Researcher: The target is a MarR family DNA-binding transcriptional regulator from Clostridia: MKDGQEDYIKKFKTELAVMMGRKQSLHRNCIPEGVTRSEFFALHQIWTGMNEHPEKKGIHVSDLAKRMNIALSATSRMLNSLEERGLIYREIDSKSRRNICVSLTEDGEKLWKKCSGGMSDLLERVIIGMGEEDACKLIELWKKFTELMEKEVDLMMKEKDM

The starting design is an 80-residue minibinder: PPSKKKGEPLTRLEKIIVVVARLLGFFLAKDPNDEALFINFFLTKAGVVTADDFQEAKEKGELDKYLNDKVEGPSVEELQ

Structure prediction before any mutation:
């Protein structure tokens, strides 16, 4: 066996550890100050509902819960907090008394634009920095890596279940 | 006319946006639901898909276009 192969494996293991450390740091630090992660996504869905359907009073609470894939009770608790902070309105839909519509206040829209701008700029800057060819190569290699991991985990799990 | 019409093939730029959005979603997210929410945010903010269309695709089990690894990079012909 050549020295280069042992160095290659060692380097690969080192770079994987670095990558996983970066992921852990990134997800902890990516949400703008002043909102929780759930609040950020809720503000996103409320805002898009207002923009995609300006003729409506906002998004129904049940639809918001579905889009976020969280329980209705958890959605309602988060909305109570946002309403207490003056960031949203809740109104009964005139066409259905059982449906509550949610929209952003002026303060809510201001907060949303601040939070979303930073995240949108991140996407754009990463695309520019990577370039088209390198981004696609990375995805192809990432797909290969993850498929190998899934295959080997599946084989290991089938042996345990048998 | 900023929004992409439903059913249109992704342009080359939109394919790149999907690829990068998936990478960002993976690195920013704490779990798979969080990952999907980030991807939803990036794609809707970039105008690749509306929030309504993303949700409809999710409910129909048709998110492959936006979450699947079938997005291809430039071919040799495209690089010439």
């Amino acid at each position: 066996m050549k020295d280069g192969q042992e160095d290659y494996i060692k380097k690969f293991k080192t770079e994987l550890a670095v990558m996983m450390g970066r992921k852990q740091s990134l997800h902890r630090n990516c949400i703008p100050e002043g909102v929780t992660r759930s609040e950020f996504f809720a503000l996103h869905q409320i805002w898009t509902g207002m923009n995609e359907h300006p003729e409506k009073k906002g998004i129904h609470v049940s639809d918001l819960a579905k889009r976020m894939n969280i329980a209705l009770s958890a959605t309602s608790r988060m909305l109570n907090s946002l309403e207490e902070r003056g960031l949203i309105y809740r109104e009964i839909d005139s066409k259905s008394r059982r449906n509550i519509c949610v929209s952003l206040t002026e303060d809510g829209e201001k907060l949303w634009k601040k939070c979303s701008g930073g995240m949108s700029d991140l996407l754009e800057r990463v695309i520019i920095g990577m370039g088209e060819e390198d981004a696609c190569k990375l995805i192809e290699l990432w797909k290969k890596f993850t498929e190998l991991m899934e295959k080997e985990v599946d084989l290991m799990m089938k042996e345990k279940d048998m | 006319p900023p929004s992409k019409k439903k059913g249109e093939p992704l342009t080359r730029l939109e394919k790149i946006i999907v690829v990068v959005a998936r990478l960002l979603g993976f690195f920013l997210a704490k779990d798979p639901n969080d990952e999907a929410l980030f991807i939803n945010f990036f794609l809707t903010k970039a105008g690749v898909v509306t929030a309504d269309d993303f949700q409809e695709a999710k409910e129909k089990g048709e998110l492959d276009k936006y979450l699947n690894d079938k997005v291809e990079g430039p071919s040799v012909e495209e690089l010439q």

Where does it sit?

Modeller: Its first helix lies against target Lys23 and the hydrophobic Leu123, Ile127 and Ile139. Its second covers target Arg37, Phe41, His44 and Met119, and its third meets Glu52 and Arg67. All structures and binding effects here are computed, not measured. Each mutant is compared with the reference, the best design so far.

Researcher: In the binder, do leucine in place of Arg12, proline in place of Ala29, tyrosine in place of Lys30 and glutamate in place of Gln55 strengthen or weaken the complex?

Modeller: They weaken it greatly in the prediction. No reliable pose emerges, and no single swap can be blamed. Originally, Arg12 forms a salt bridge with target Glu132, loop residues Ala29 and Lys30 meet target Lys23 and His27, and Gln55 touches target Arg67.

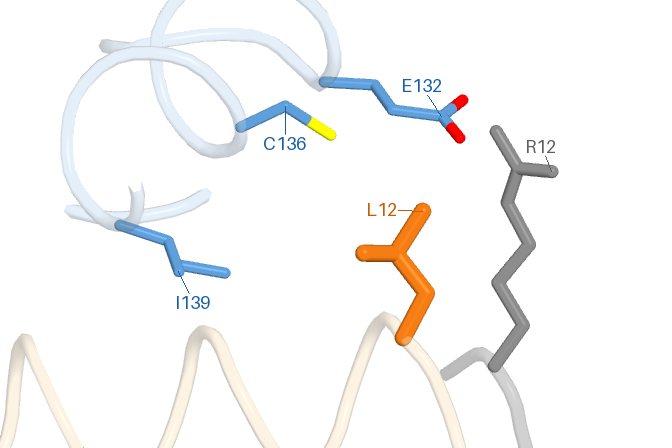
Leucine in place of Arg12 near target Glu132, Cys136 and Ile139, with the old side chain gray, the new orange and target residues blue. Here and below, any dashes link polar atoms that lie close in one sampled model; the description keeps to bonds found in a majority of the models.

Researcher: Is leucine in place of Phe26 neutral for binding?

Modeller: Yes, it is predicted to be neutral. This first-helix ring rests against target Lys23 and Trp142, while leucine only grazes Lys23, so the aromatic contact seems dispensable.

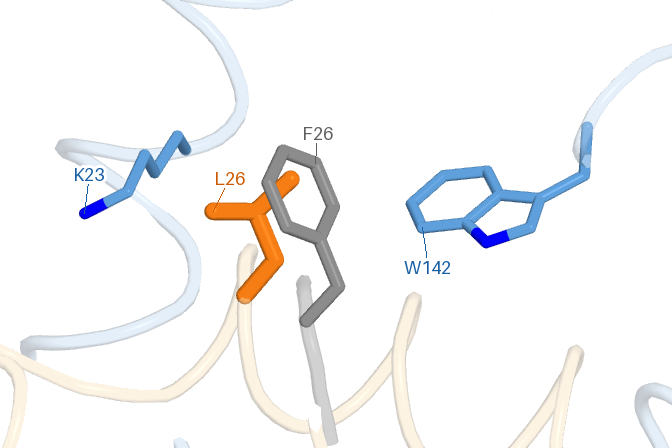
Leucine in place of Phe26, near target Lys23 and Trp142.

Researcher: Does tryptophan in place of Ala29 give the target a stronger partner?

Modeller: No, a far weaker one is predicted. Alanine's backbone hydrogen-bonds to target Lys23, while the mutant has no dependable placement. The loop may lack room for so large a ring.

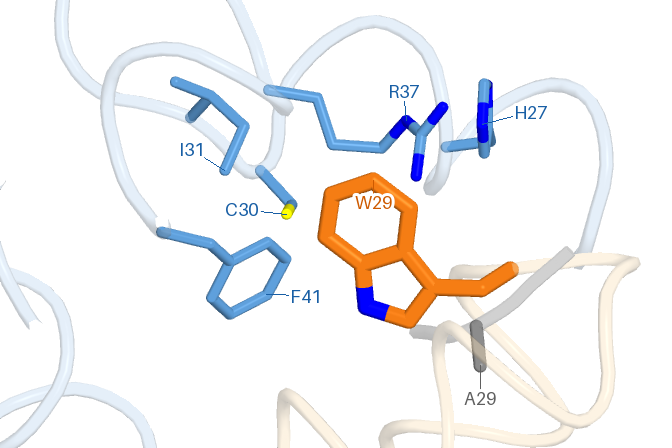
Tryptophan in place of Ala29, near target His27, Cys30 and Arg37.

Researcher: Where does the mutant with lysine in place of Ala46 stand?

Modeller: Ahead in predicted binding, so it becomes the reference. From the second helix, alanine scarcely reaches target Leu123. Lysine lies along it and forms a salt bridge with target Glu124, so length and polarity probably help. Binder Ile16 also trades target Glu132 for Ile127, Ala135 and Ile139.

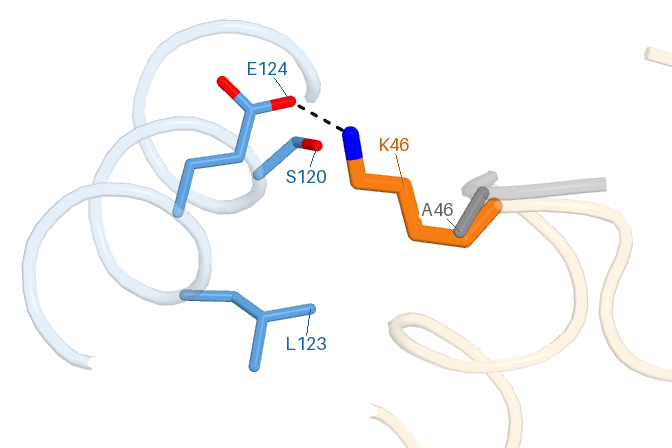
Lysine in place of Ala46, near target Ser120, Leu123 and Glu124.

Researcher: Do arginine in place of Lys15, leucine in place of Ile16, valine in place of Ile17 and valine in place of Thr50 strengthen or weaken the complex?

Modeller: They weaken the modelled complex sharply. Leu16 loses isoleucine's snug hydrophobic fit, a possible cause, though the swaps are not separated. Positions 15 and 17 make little contact either way, and Val50 still meets target Glu52.

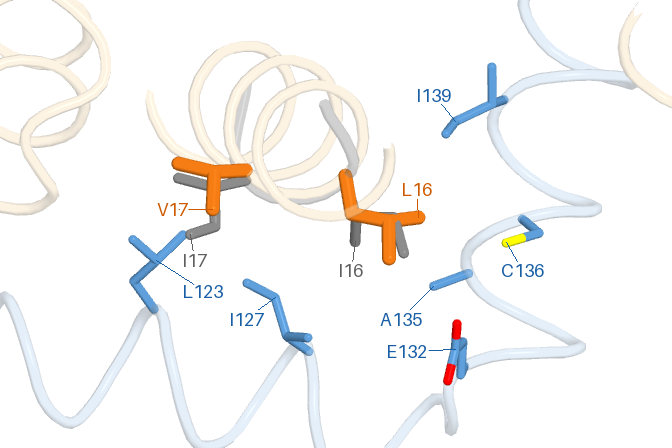
Leucine in place of Ile16 and valine in place of Ile17, near target Ile127, Ala135 and Ile139.

Researcher: Is histidine in place of Thr50 neutral?

Modeller: No, it is predicted to be very detrimental. Both residues touch target Glu52 from the loop before the third helix. Binder Val19 loses target Leu138, but the contacts do not explain so large a drop.

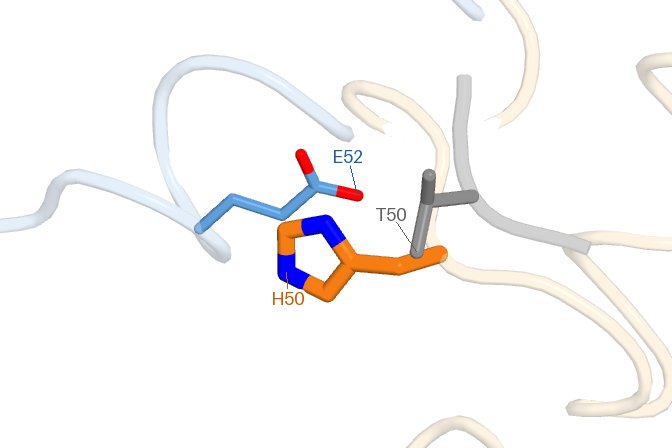
Histidine in place of Thr50, beside target Glu52.

Researcher: Do leucine in place of Phe27, glutamate in place of Asp34, threonine in place of Lys45 and serine in place of Ala51 make a stronger partner?

Modeller: Yes, a stronger one in the prediction, and all four enter the reference. On the third helix, Ser51 adds hydrogen bonds to target Gln45 and Arg67 that alanine's methyl cannot make. Glu34 keeps the salt bridge to target Arg37 and gains Phe41. Leu27 loosens its contact with target Met19 and Lys23, and Thr45 gives up target Trp112 and Ser116. The credit belongs to the set.

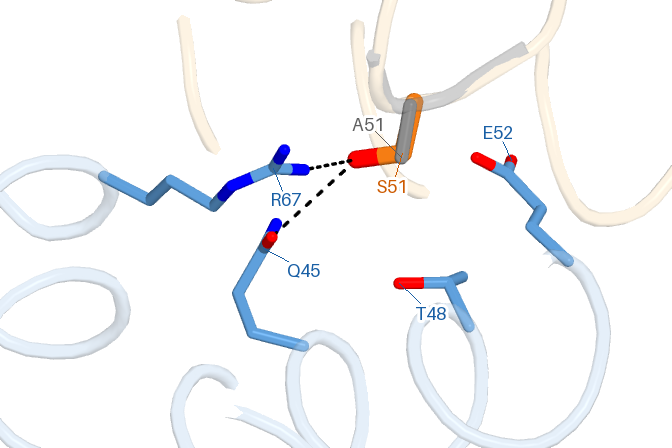
Serine in place of Ala51, near target Gln45, Thr48, Glu52 and Arg67.

Researcher: Where do glutamate in place of Asn40, serine in place of Phe41, isoleucine in place of Ser51 and aspartate in place of Gln55 leave the design?

Modeller: Behind the reference in predicted binding. Ser41 loses the ring's contact with target Trp112, Ser116 and Met119, and Ile51 cannot make serine's side-chain hydrogen bonds; either may matter. Glu40 exchanges target His44 for a hydrogen bond to Gln45, and Asp55 stays against target Arg67.

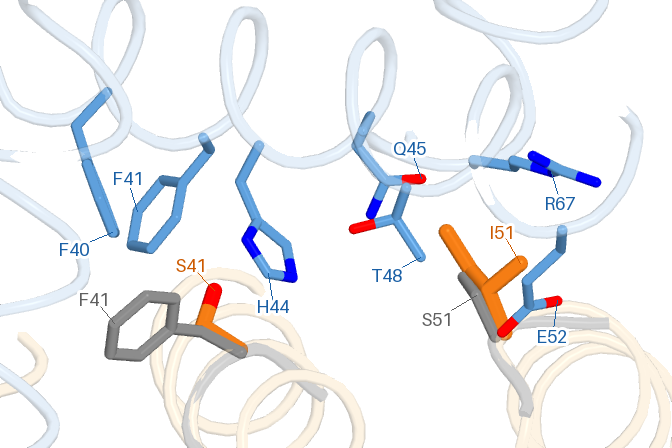
Isoleucine in place of Ser51 and serine in place of Phe41, near target Phe40, His44, Gln45 and Arg67.

Researcher: Do aspartate in place of Leu23, phenylalanine in place of Leu37, isoleucine in place of Phe42 and glutamine in place of Glu59 strengthen or weaken the complex?

Modeller: They are predicted to weaken it severely. Asp23 brings charge to a hydrophobic patch and loses target Leu138, while Ile42 loses target Met119 and only brushes Leu123. Both are plausible causes. Phe37 still meets target Phe41, and Gln59 eases away from target Lys66.

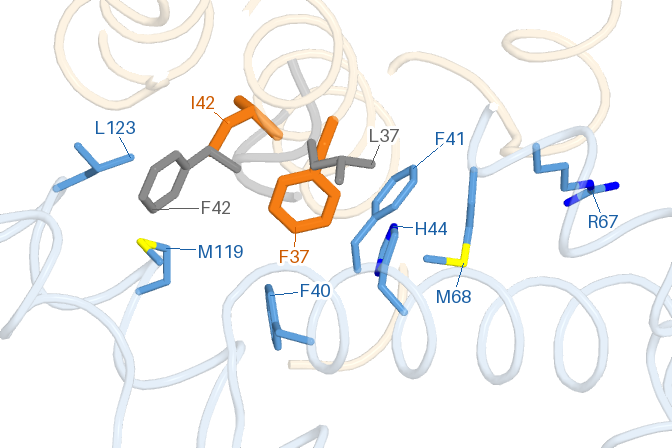
Phenylalanine in place of Leu37 and isoleucine in place of Phe42, near target Phe41, Met119 and Leu123.

Researcher: Is leucine in place of Phe41 neutral?

Modeller: Yes, neutral in the prediction. Leucine gives up target Trp112 and Ser116 but keeps Phe40, His44 and Met119. Hydrophobic bulk appears sufficient without a ring.

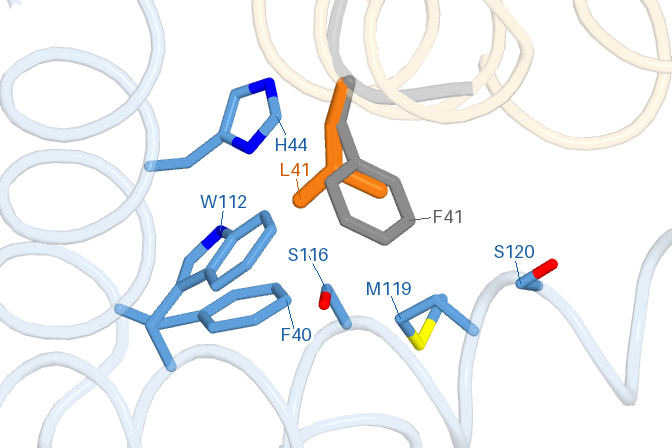
Leucine in place of Phe41, near target Phe40, His44, Trp112 and Met119.

Researcher: Do aspartate in place of Asn33, histidine in place of Leu37, arginine in place of Ser51 and serine in place of Asp52 make a stronger partner?

Modeller: No, a much weaker one is expected. Ser52 loses aspartate's bonds to target His53 and Arg67. Arg51 pairs with target Glu52 but puts positive charge beside Arg67. Asp33 loses a hydrogen bond to the backbone of target Met68, while His37 gains one. The altered charges near Arg67 may be responsible, though nothing isolates them.

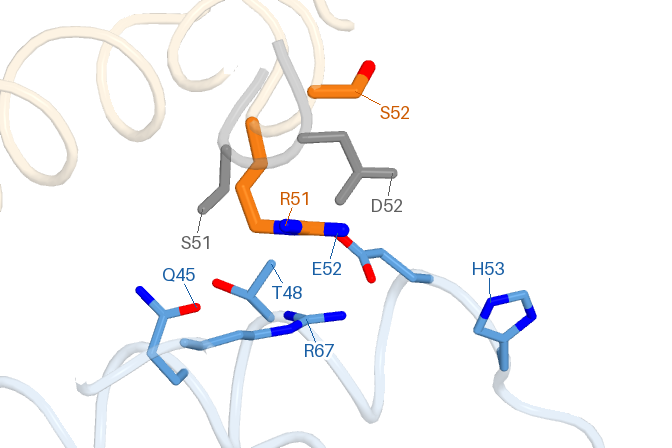
Arginine in place of Ser51 and serine in place of Asp52, near target Glu52, His53 and Arg67.

Researcher: Where does the mutant with methionine in place of Ile17 stand?

Modeller: Level with the reference in predicted binding. Methionine settles against target Leu123 and Ile127, which isoleucine only skims, but binder Lys46 loses Leu123. The changes may offset each other.

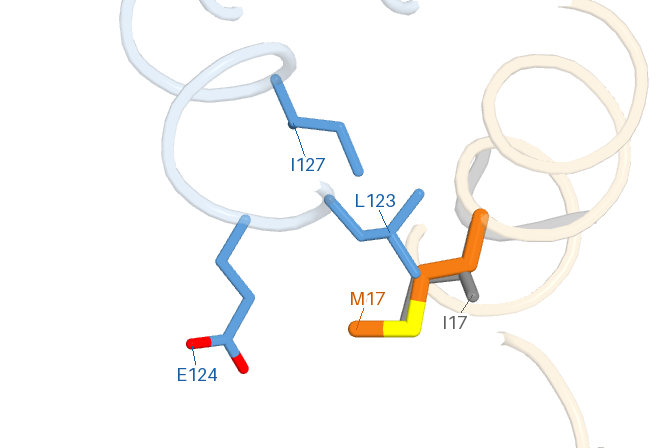
Methionine in place of Ile17, near target Leu123 and Ile127.

Researcher: Does histidine in place of Lys46 strengthen or weaken the complex?

Modeller: Neither, by the prediction. Histidine touches target Ser120 and hydrogen-bonds to Glu124 where lysine forms a salt bridge. A polar group reaching Glu124 seems enough, and lysine stays.

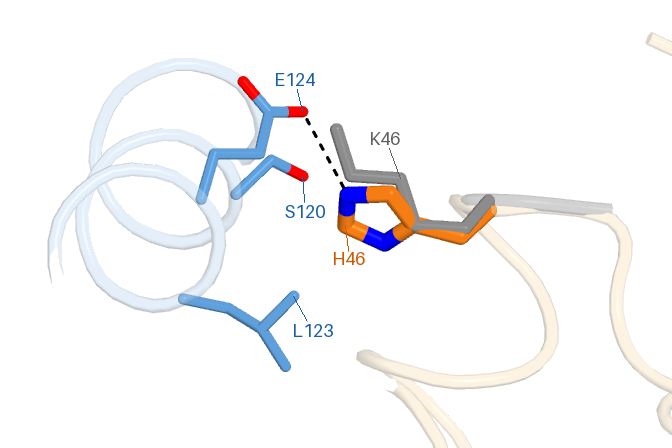
Histidine in place of Lys46, near target Ser120 and Glu124.

Researcher: Are alanine in place of Val20, proline in place of Ala21, glutamate in place of Leu37 and tyrosine in place of Phe41 neutral together?

Modeller: No, they are predicted to be highly detrimental. The pose shifts, and binder Phe38 loses target Cys30 and Ile31. Ala20 loses target Leu123, Val126 and Ile127, and Pro21 may distort the first helix. Glu37 and Tyr41 add hydrogen bonds to target Gln45 and Ser116 respectively, without rescuing the set.

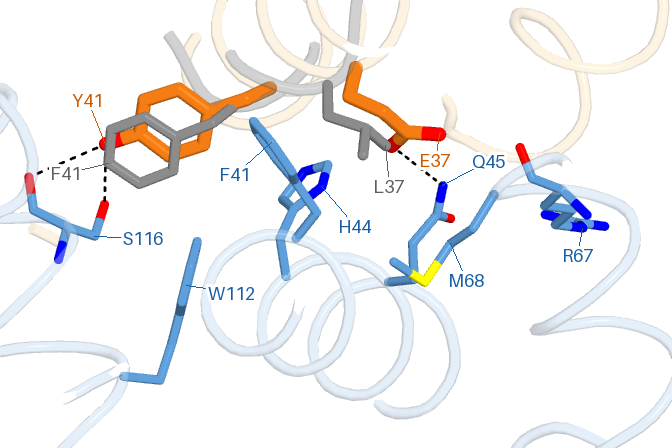
Tyrosine in place of Phe41 and glutamate in place of Leu37, near target Gln45, Met68 and Ser116.

Researcher: Does glycine in place of Asn33 make a stronger partner?

Modeller: No, an equivalent one is predicted. Early in the second helix, asparagine hydrogen-bonds to the backbone of target Met68 and touches Asn69. Glycine makes no lasting contact, so these interactions look expendable.

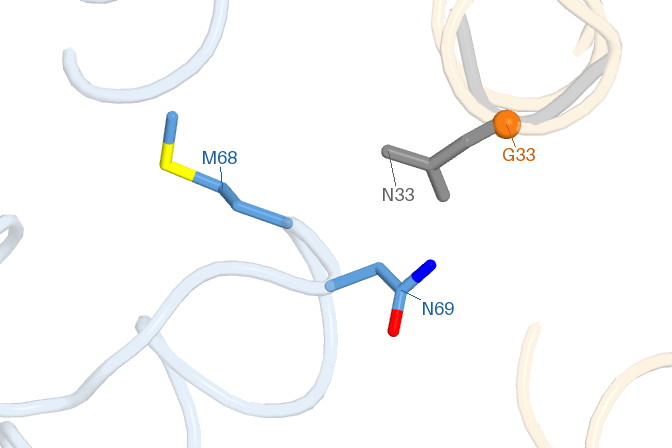
Glycine in place of Asn33, near target Met68 and Asn69.

Researcher: Which design is best overall?

Modeller: The one carrying Leu27, Glu34, Thr45, Lys46 and Ser51, far ahead of the start in predicted binding, with a confidently modelled interface: PPSKKKGEPLTRLEKIIVVVARLLGFLLAKDPNEEALFINFFLTTKGVVTSDDFQEAKEKGELDKYLNDKVEGPSVEELQ

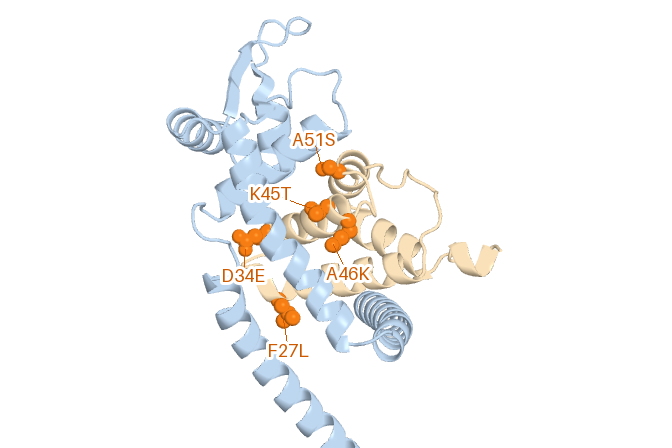
The final complex, with the target pale blue, the binder pale orange and side chains that differ from the start as orange spheres.

Researcher: What does this target want from a binder?

Modeller: The predictions favor hydrophobic side chains at binder positions 16, 19, 20 and 23, against the target surface from Leu123 to Trp142, and at 38, 41 and 42, around target Met119. Phenylalanine or leucine serves at 41.

Around that core, they favor lysine or histidine at 46 for target Glu124, an acid at 34 for target Arg37, and Ser51 and Asp52 for target Arg67, although only 46 is tested alone among these. Binder positions 17, 26 and 33 tolerate some change.

They disfavor tryptophan at 29 and histidine at 50. Less certainly, since the swaps come in groups, they argue against shrinking or charging the hydrophobic core, proline in the first helix, and positive charge beside target Arg67.